Scientist: Which surface does the binder cover on the bacterial toxin RelE?

Colleague: A patch of strands and neighboring helices, mixing hydrophobic and positively charged side chains. All structures and binding outcomes here are computed, and none has been tested experimentally.

Scientist: The target is MRIISKRTLVDFWLVHAAAQRPLDEWFRFVRRAEWENSQDIKRDFASASFLGDNRVVFNIGGNKFRLIVWVNYAAQAVYIKFIGTHAEYDKIDVEKI

The starting binder is GLKELLEELKEAYEELKNRKNSNKKEVYKIFRKVFAYISEDDEELDDLMMEAFEILEKGSSENEYKKFIKYYKEYIKKLKKYIKRLEKKRKKQ

A model of the two together, with the target as the first chain:
Amino acid sequence: MRIISKRTLVDFWLVHAAAQRPLDEWFRFVRRAEWENSQDIKRDFASASFLGDNRVVFNIGGNKFRLIVWVNYAAQAVYIKFIGTHAEYDKIDVEKI
Amino acid sequence: GLKELLEELKEAYEELKNRKNSNKKEVYKIFRKVFAYISEDDEELDDLMMEAFEILEKGSSENEYKKFIKYYKEYIKKLKKYIKRLEKKRKKQ
Repeated sequence: MRIISKRTLVDFWLVHAAAQRPLDEWFRFVRRAEWENSQDIKRDFASASFLGDNRVVFNIGGNKFRLIVWVNYAAQAVYIKFIGTHAEYDKIDVEKI
Repeated sequence: GLKELLEELKEAYEELKNRKNSNKKEVYKIFRKVFAYISEDDEELDDLMMEAFEILEKGSSENEYKKFIKYYKEYIKKLKKYIKRLEKKRKKQ
């Protein structure tokens, strides 16, 4: 998958050092992945949640961080819409992401 | 390679520019090939592509389609510059 963008992840882990290793691992895995549907994502990330409209929530570093992406399967692209702590995620309106 | 895909994008542009809409799967299929050959991140290419795809997902008005065509054309211009930068970098190695 083409990931847009790694800079968003790097900017986050410069502030949250504990996110660096799990986000870098997520990035490298997803960069090689060829997801054709949500079942492929769930196979690779069993704790992933699906918000509708091809939006996916990943648990990063156990329960410390939440990553929301928009997936375009036909283009093989993943757009980073949100990255934050669990507490920050609990405060956002996911319907507006 | 990317030079051949650039020509494919240009040919598709000439067909698409006179339409009122496009089949988004047709467009996504072309860009899927391009993404396989982009080796370095490029913010301008990524931003243009994000804008173009958001229009395809949300809109089908004639004005939105014209905006999509403008982003598509600009993507072609930026991809030409990207290819030239890669060629220059490889000649120095």

Would Y28I/R32F, in the binder's second helix, alter predicted binding?

Colleague: The start has no reliable pose, so their original partners are unknown. Yes, modeled binding is weaker. The variant doesn't settle either, leaving no contacts to explain why.

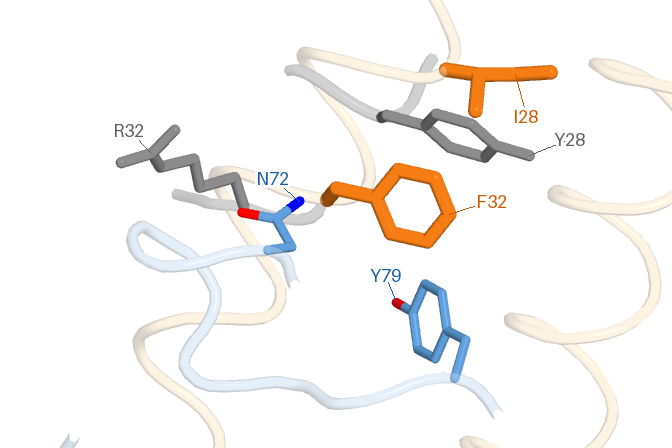
Y28I/R32F near target N72 and Y79, with the old binder overlaid on the new pose, old side chains gray, new ones orange and target residues blue. These views use one predicted model apiece and draw its polar contacts as dashes; the description keeps to bonds found in a majority of the models.

Scientist: Is predicted binding gained or reduced with F53Y, adding a hydroxyl in the third helix?

Colleague: F53 has no dependable contacts to go on. Binding is predicted to be reduced. Placement stays uncertain, so the cause is unclear.

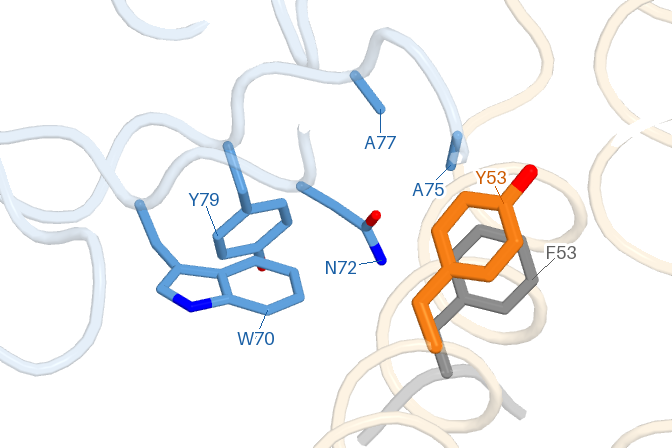
F53Y near target W70, N72 and Y79.

Scientist: Does E43Y, in that same helix, do anything to binding?

Colleague: E43's partners are also unknown. Yes, it strengthens predicted binding, making this the best design so far. A pose emerges with Y43 against target S5 and R7, perhaps because the ring offers them a broad surface.

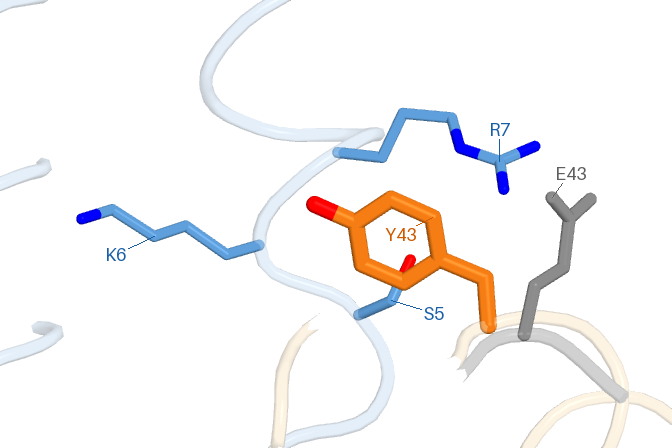
E43Y with target S5, K6 and R7.

Scientist: Building on that, D46E: keep or toss?

Colleague: Binder D46, in the third helix, forms a salt bridge with target R2 and touches I4. Toss; modeled binding worsens. E46 retains both contacts, but target R2 trades binder I38 for E40. The longer acid may disturb the fit nearby.

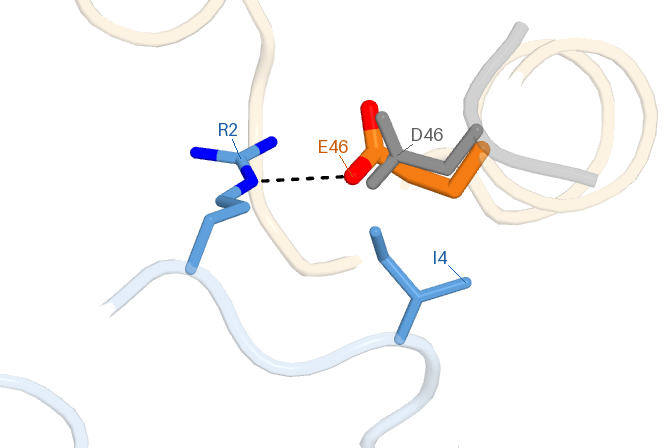
D46E with target R2 and I4.

Scientist: Would E40R/E54K make any difference?

Colleague: Binder loop residue E40 pairs with target R31, while third-helix E54 pairs with K81 and touches W70 and Y79. Yes, predicted binding weakens, and the pose becomes unreliable. Both changes put positive charge opposite positive charge, so repulsion is plausible, though their effects can't be separated.

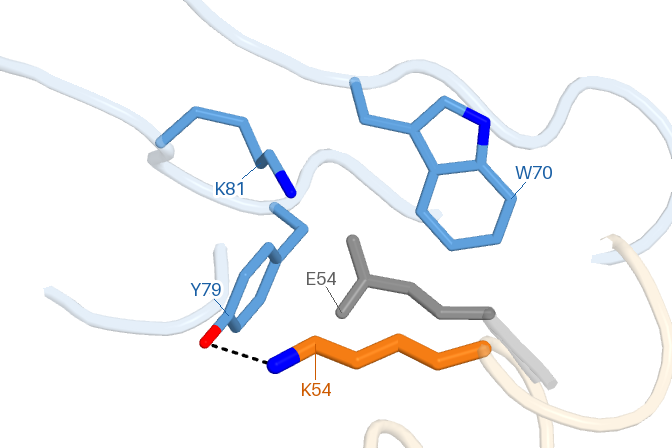
E54K with target W70, Y79 and K81.

Scientist: Is binding gained or reduced with E57S?

Colleague: E57, further along the third helix, rests against target W70. Neither; the prediction is about the same, so E57 stays. Serine still touches W70, suggesting this contact needs neither length nor charge.

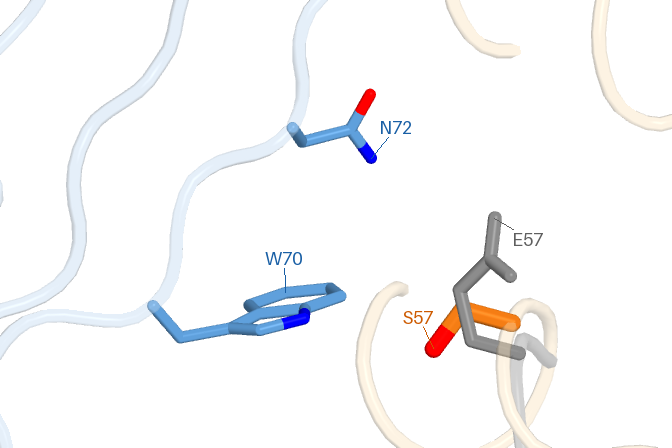
E57S with target W70 and N72.

Scientist: Does M49L do anything?

Colleague: M49, in the third helix, only grazes target I4. Yes, it strengthens modeled binding and joins E43Y in the best design so far. Branched leucine sits against I4, probably a snugger hydrophobic fit. Binder D41 gains a salt bridge to target K6, and D47 a hydrogen bond to S5, although binder F53 leaves A75 and E54 leaves W70.

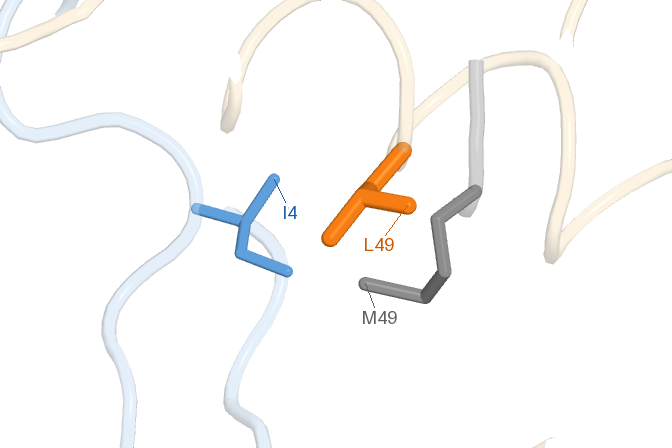
M49L with target I4.

Scientist: E54D: keep or toss?

Colleague: Binder E54 has its salt bridge to target K81. Toss; predicted binding worsens. The bridge survives, but binder M50 loses target Y79, while F35 picks up I4 and A77. The shorter acid may shift the binder to reach its partner.

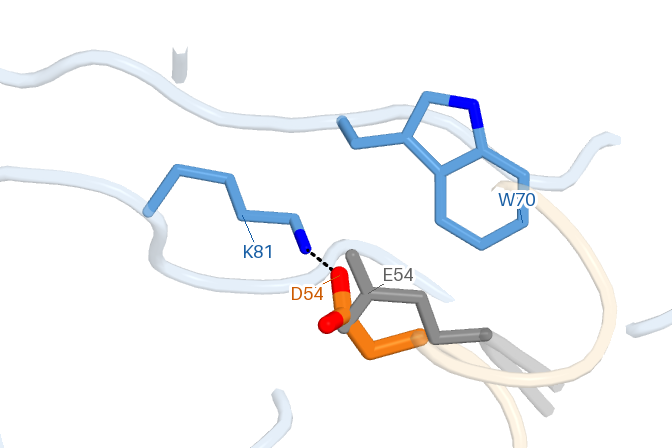
E54D with target W70 and K81.

Scientist: Would D47Y alter binding?

Colleague: D47, in the third helix, hydrogen-bonds to target S5 and pairs with R7. Yes, the model has it binding more weakly. Tyrosine keeps S5 and touches I4, but the R7 bridge goes, as does binder D41's bridge to K6. New contacts elsewhere apparently don't make up for those charge pairs.

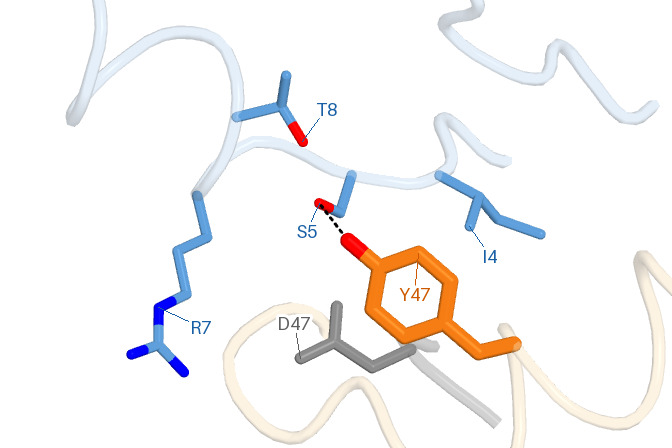
D47Y with target I4, S5 and R7.

Scientist: Is binding gained or reduced with E44N/E54R?

Colleague: Third-helix E44 has no steady partner, and E54 pairs with target K81. Reduced, by prediction. Neither new residue makes a lasting contact, and binder D41, Y43 and D47 lose contacts at target K6 and S5. Breaking the K81 bridge is the likelier cause, though it isn't isolated.

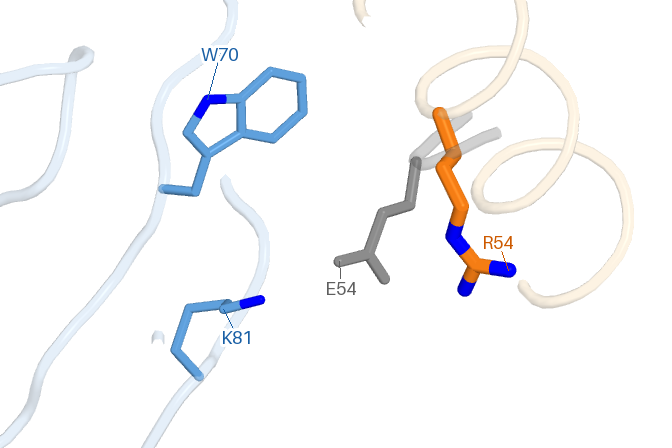
E54R with target W70 and K81.

Scientist: Does E40D/F53H do anything?

Colleague: Binder E40 touches target F27 and pairs with R31, while F53 lies against Y79. Yes, it greatly strengthens predicted binding, and both changes enter the best design so far. D40 keeps those partners and also bridges to target R2. H53 touches W70 and Y79 and hydrogen-bonds to Y79, which phenylalanine's side chain cannot do. Either change could account for the gain, or both.

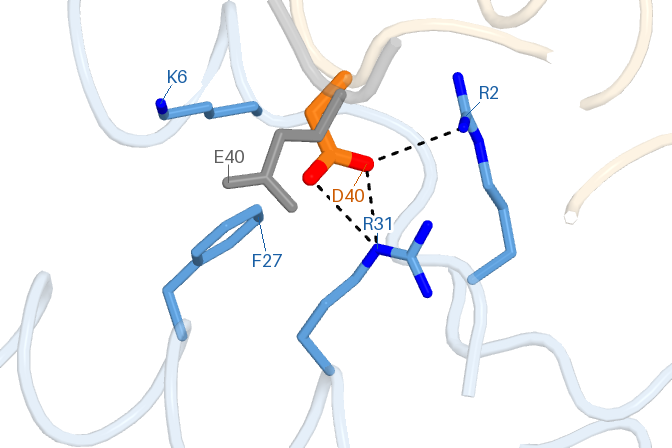
E40D with target R2, K6, F27 and R31.

Scientist: D46I: keep or toss?

Colleague: Binder D46 pairs with target R2 and touches I4 and S5. Toss; predicted binding worsens sharply, and no reliable pose remains. Isoleucine cannot form the salt bridge. Since glutamate also fared worse, both charge and length seem to matter.

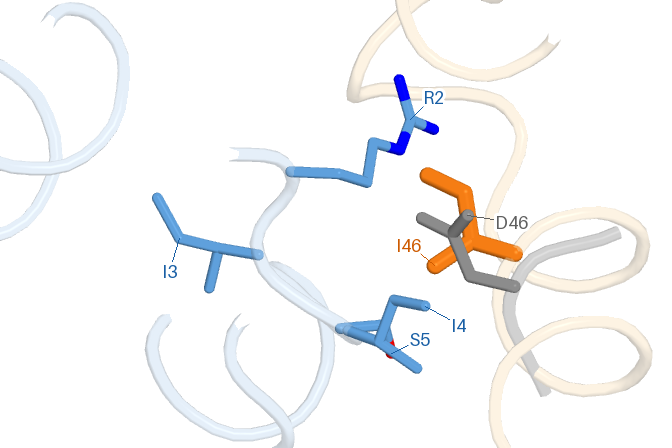
D46I overlaid on the earlier design's pose, with target R2, I4 and S5.

Scientist: Would N18K/R32A make a difference?

Colleague: N18, in the first helix, has no steady target contact, and R32 touches target A75 and Q76. No, essentially none is predicted, so neither change is kept. K18 also lacks a partner, and A32 retains only A75, suggesting the Q76 contact is dispensable.

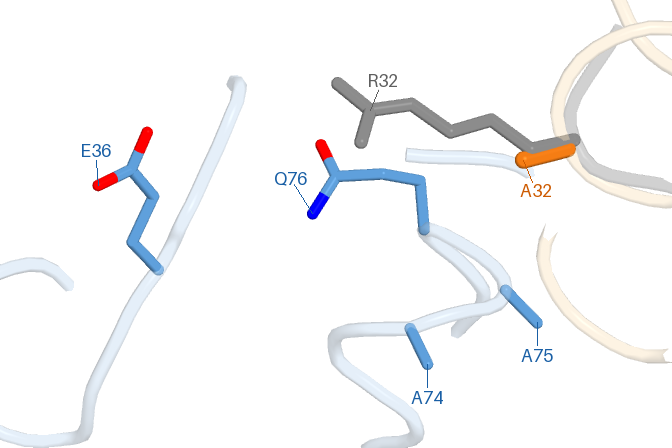
R32A with target A74, A75 and Q76.

Scientist: Is binding gained or reduced with M50A?

Colleague: M50, in the third helix, nestles against target I4, Y79 and I80. Neither; modeled binding is about level, and M50 stays. Alanine only brushes I4 and Y79, so the contacts don't explain why the loss costs so little.

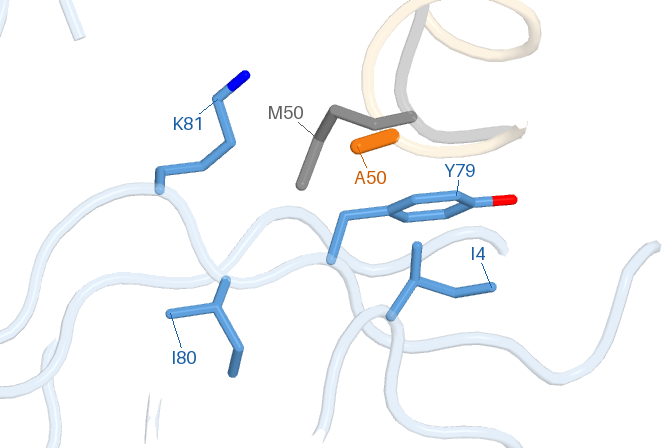
M50A with target I4, Y79 and I80.

Scientist: Does E54D do anything now that D40 and H53 are present?

Colleague: Binder E54 still pairs with target K81. Yes, it weakens predicted binding, this time by a lot. Aspartate again keeps the bridge, so contacts alone don't account for the drop. Glutamate's extra reach may allow better geometry.

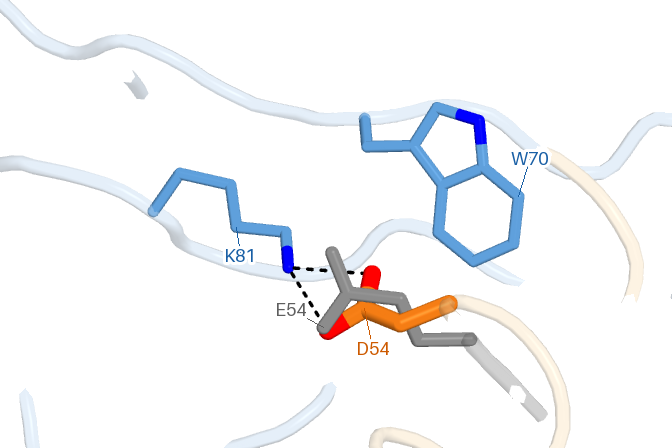
E54D with target W70 and K81.

Scientist: Y28F/D40F: keep or toss?

Colleague: Binder Y28 lies against target N72, A74 and A75, while D40 bridges R2 and R31 and touches F27. Toss; modeled binding is much worse, with no dependable pose. Losing D40's charge seems more damaging than losing Y28's hydroxyl, but neither change is made alone.

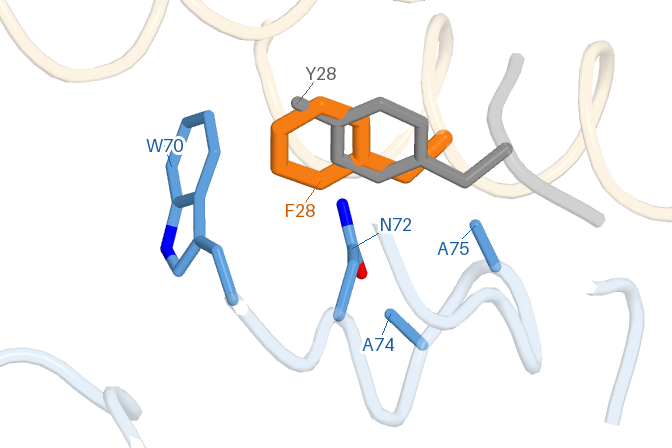
Y28F with target N72, A74 and A75.

Scientist: Which design is best overall?

Colleague: The one carrying E40D/E43Y/M49L/F53H. It has a confident modeled interface and is predicted to bind far better than the start. Its sequence is GLKELLEELKEAYEELKNRKNSNKKEVYKIFRKVFAYISDDDYELDDLLMEAHEILEKGSSENEYKKFIKYYKEYIKKLKKYIKRLEKKRKKQ

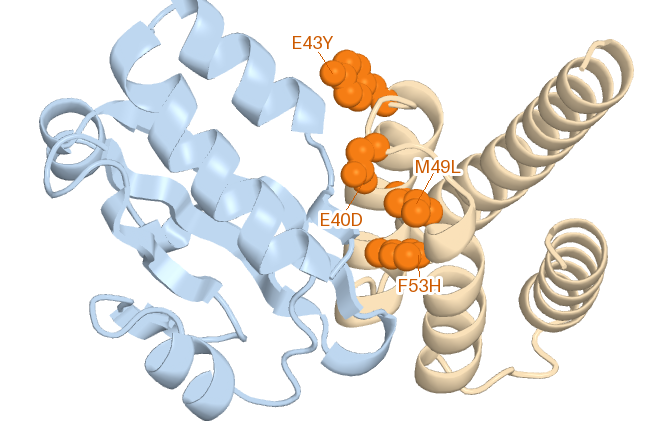
The final complex, with the target pale blue, the binder pale orange and the changed side chains as orange spheres.

Scientist: So what does this target want from a binder?

Colleague: The predictions favor acids facing its positive residues: binder D40 at target R2 and R31, D41 at K6, D46 at R2, D47 at R7, and E54 at K81. Length counts, with aspartate preferred at 46 and glutamate at 54.

They also favor tyrosine at binder 43 against target K6 and R7, and leucine at 49 against I4. Histidine at 53 fits beside target W70 and Y79, though its benefit is seen only together with D40. Binder Y28 and F35 cover the area around target A75, and the backbone of I38 and S39 hydrogen-bonds to R2. Binder positions 32, 50 and 57 appear to tolerate small side chains.

The predictions argue against swapping the acids at 40, 46, 47 or 54 for hydrophobic, aromatic or positive residues, and against assuming that any acid will do just because a salt bridge survives.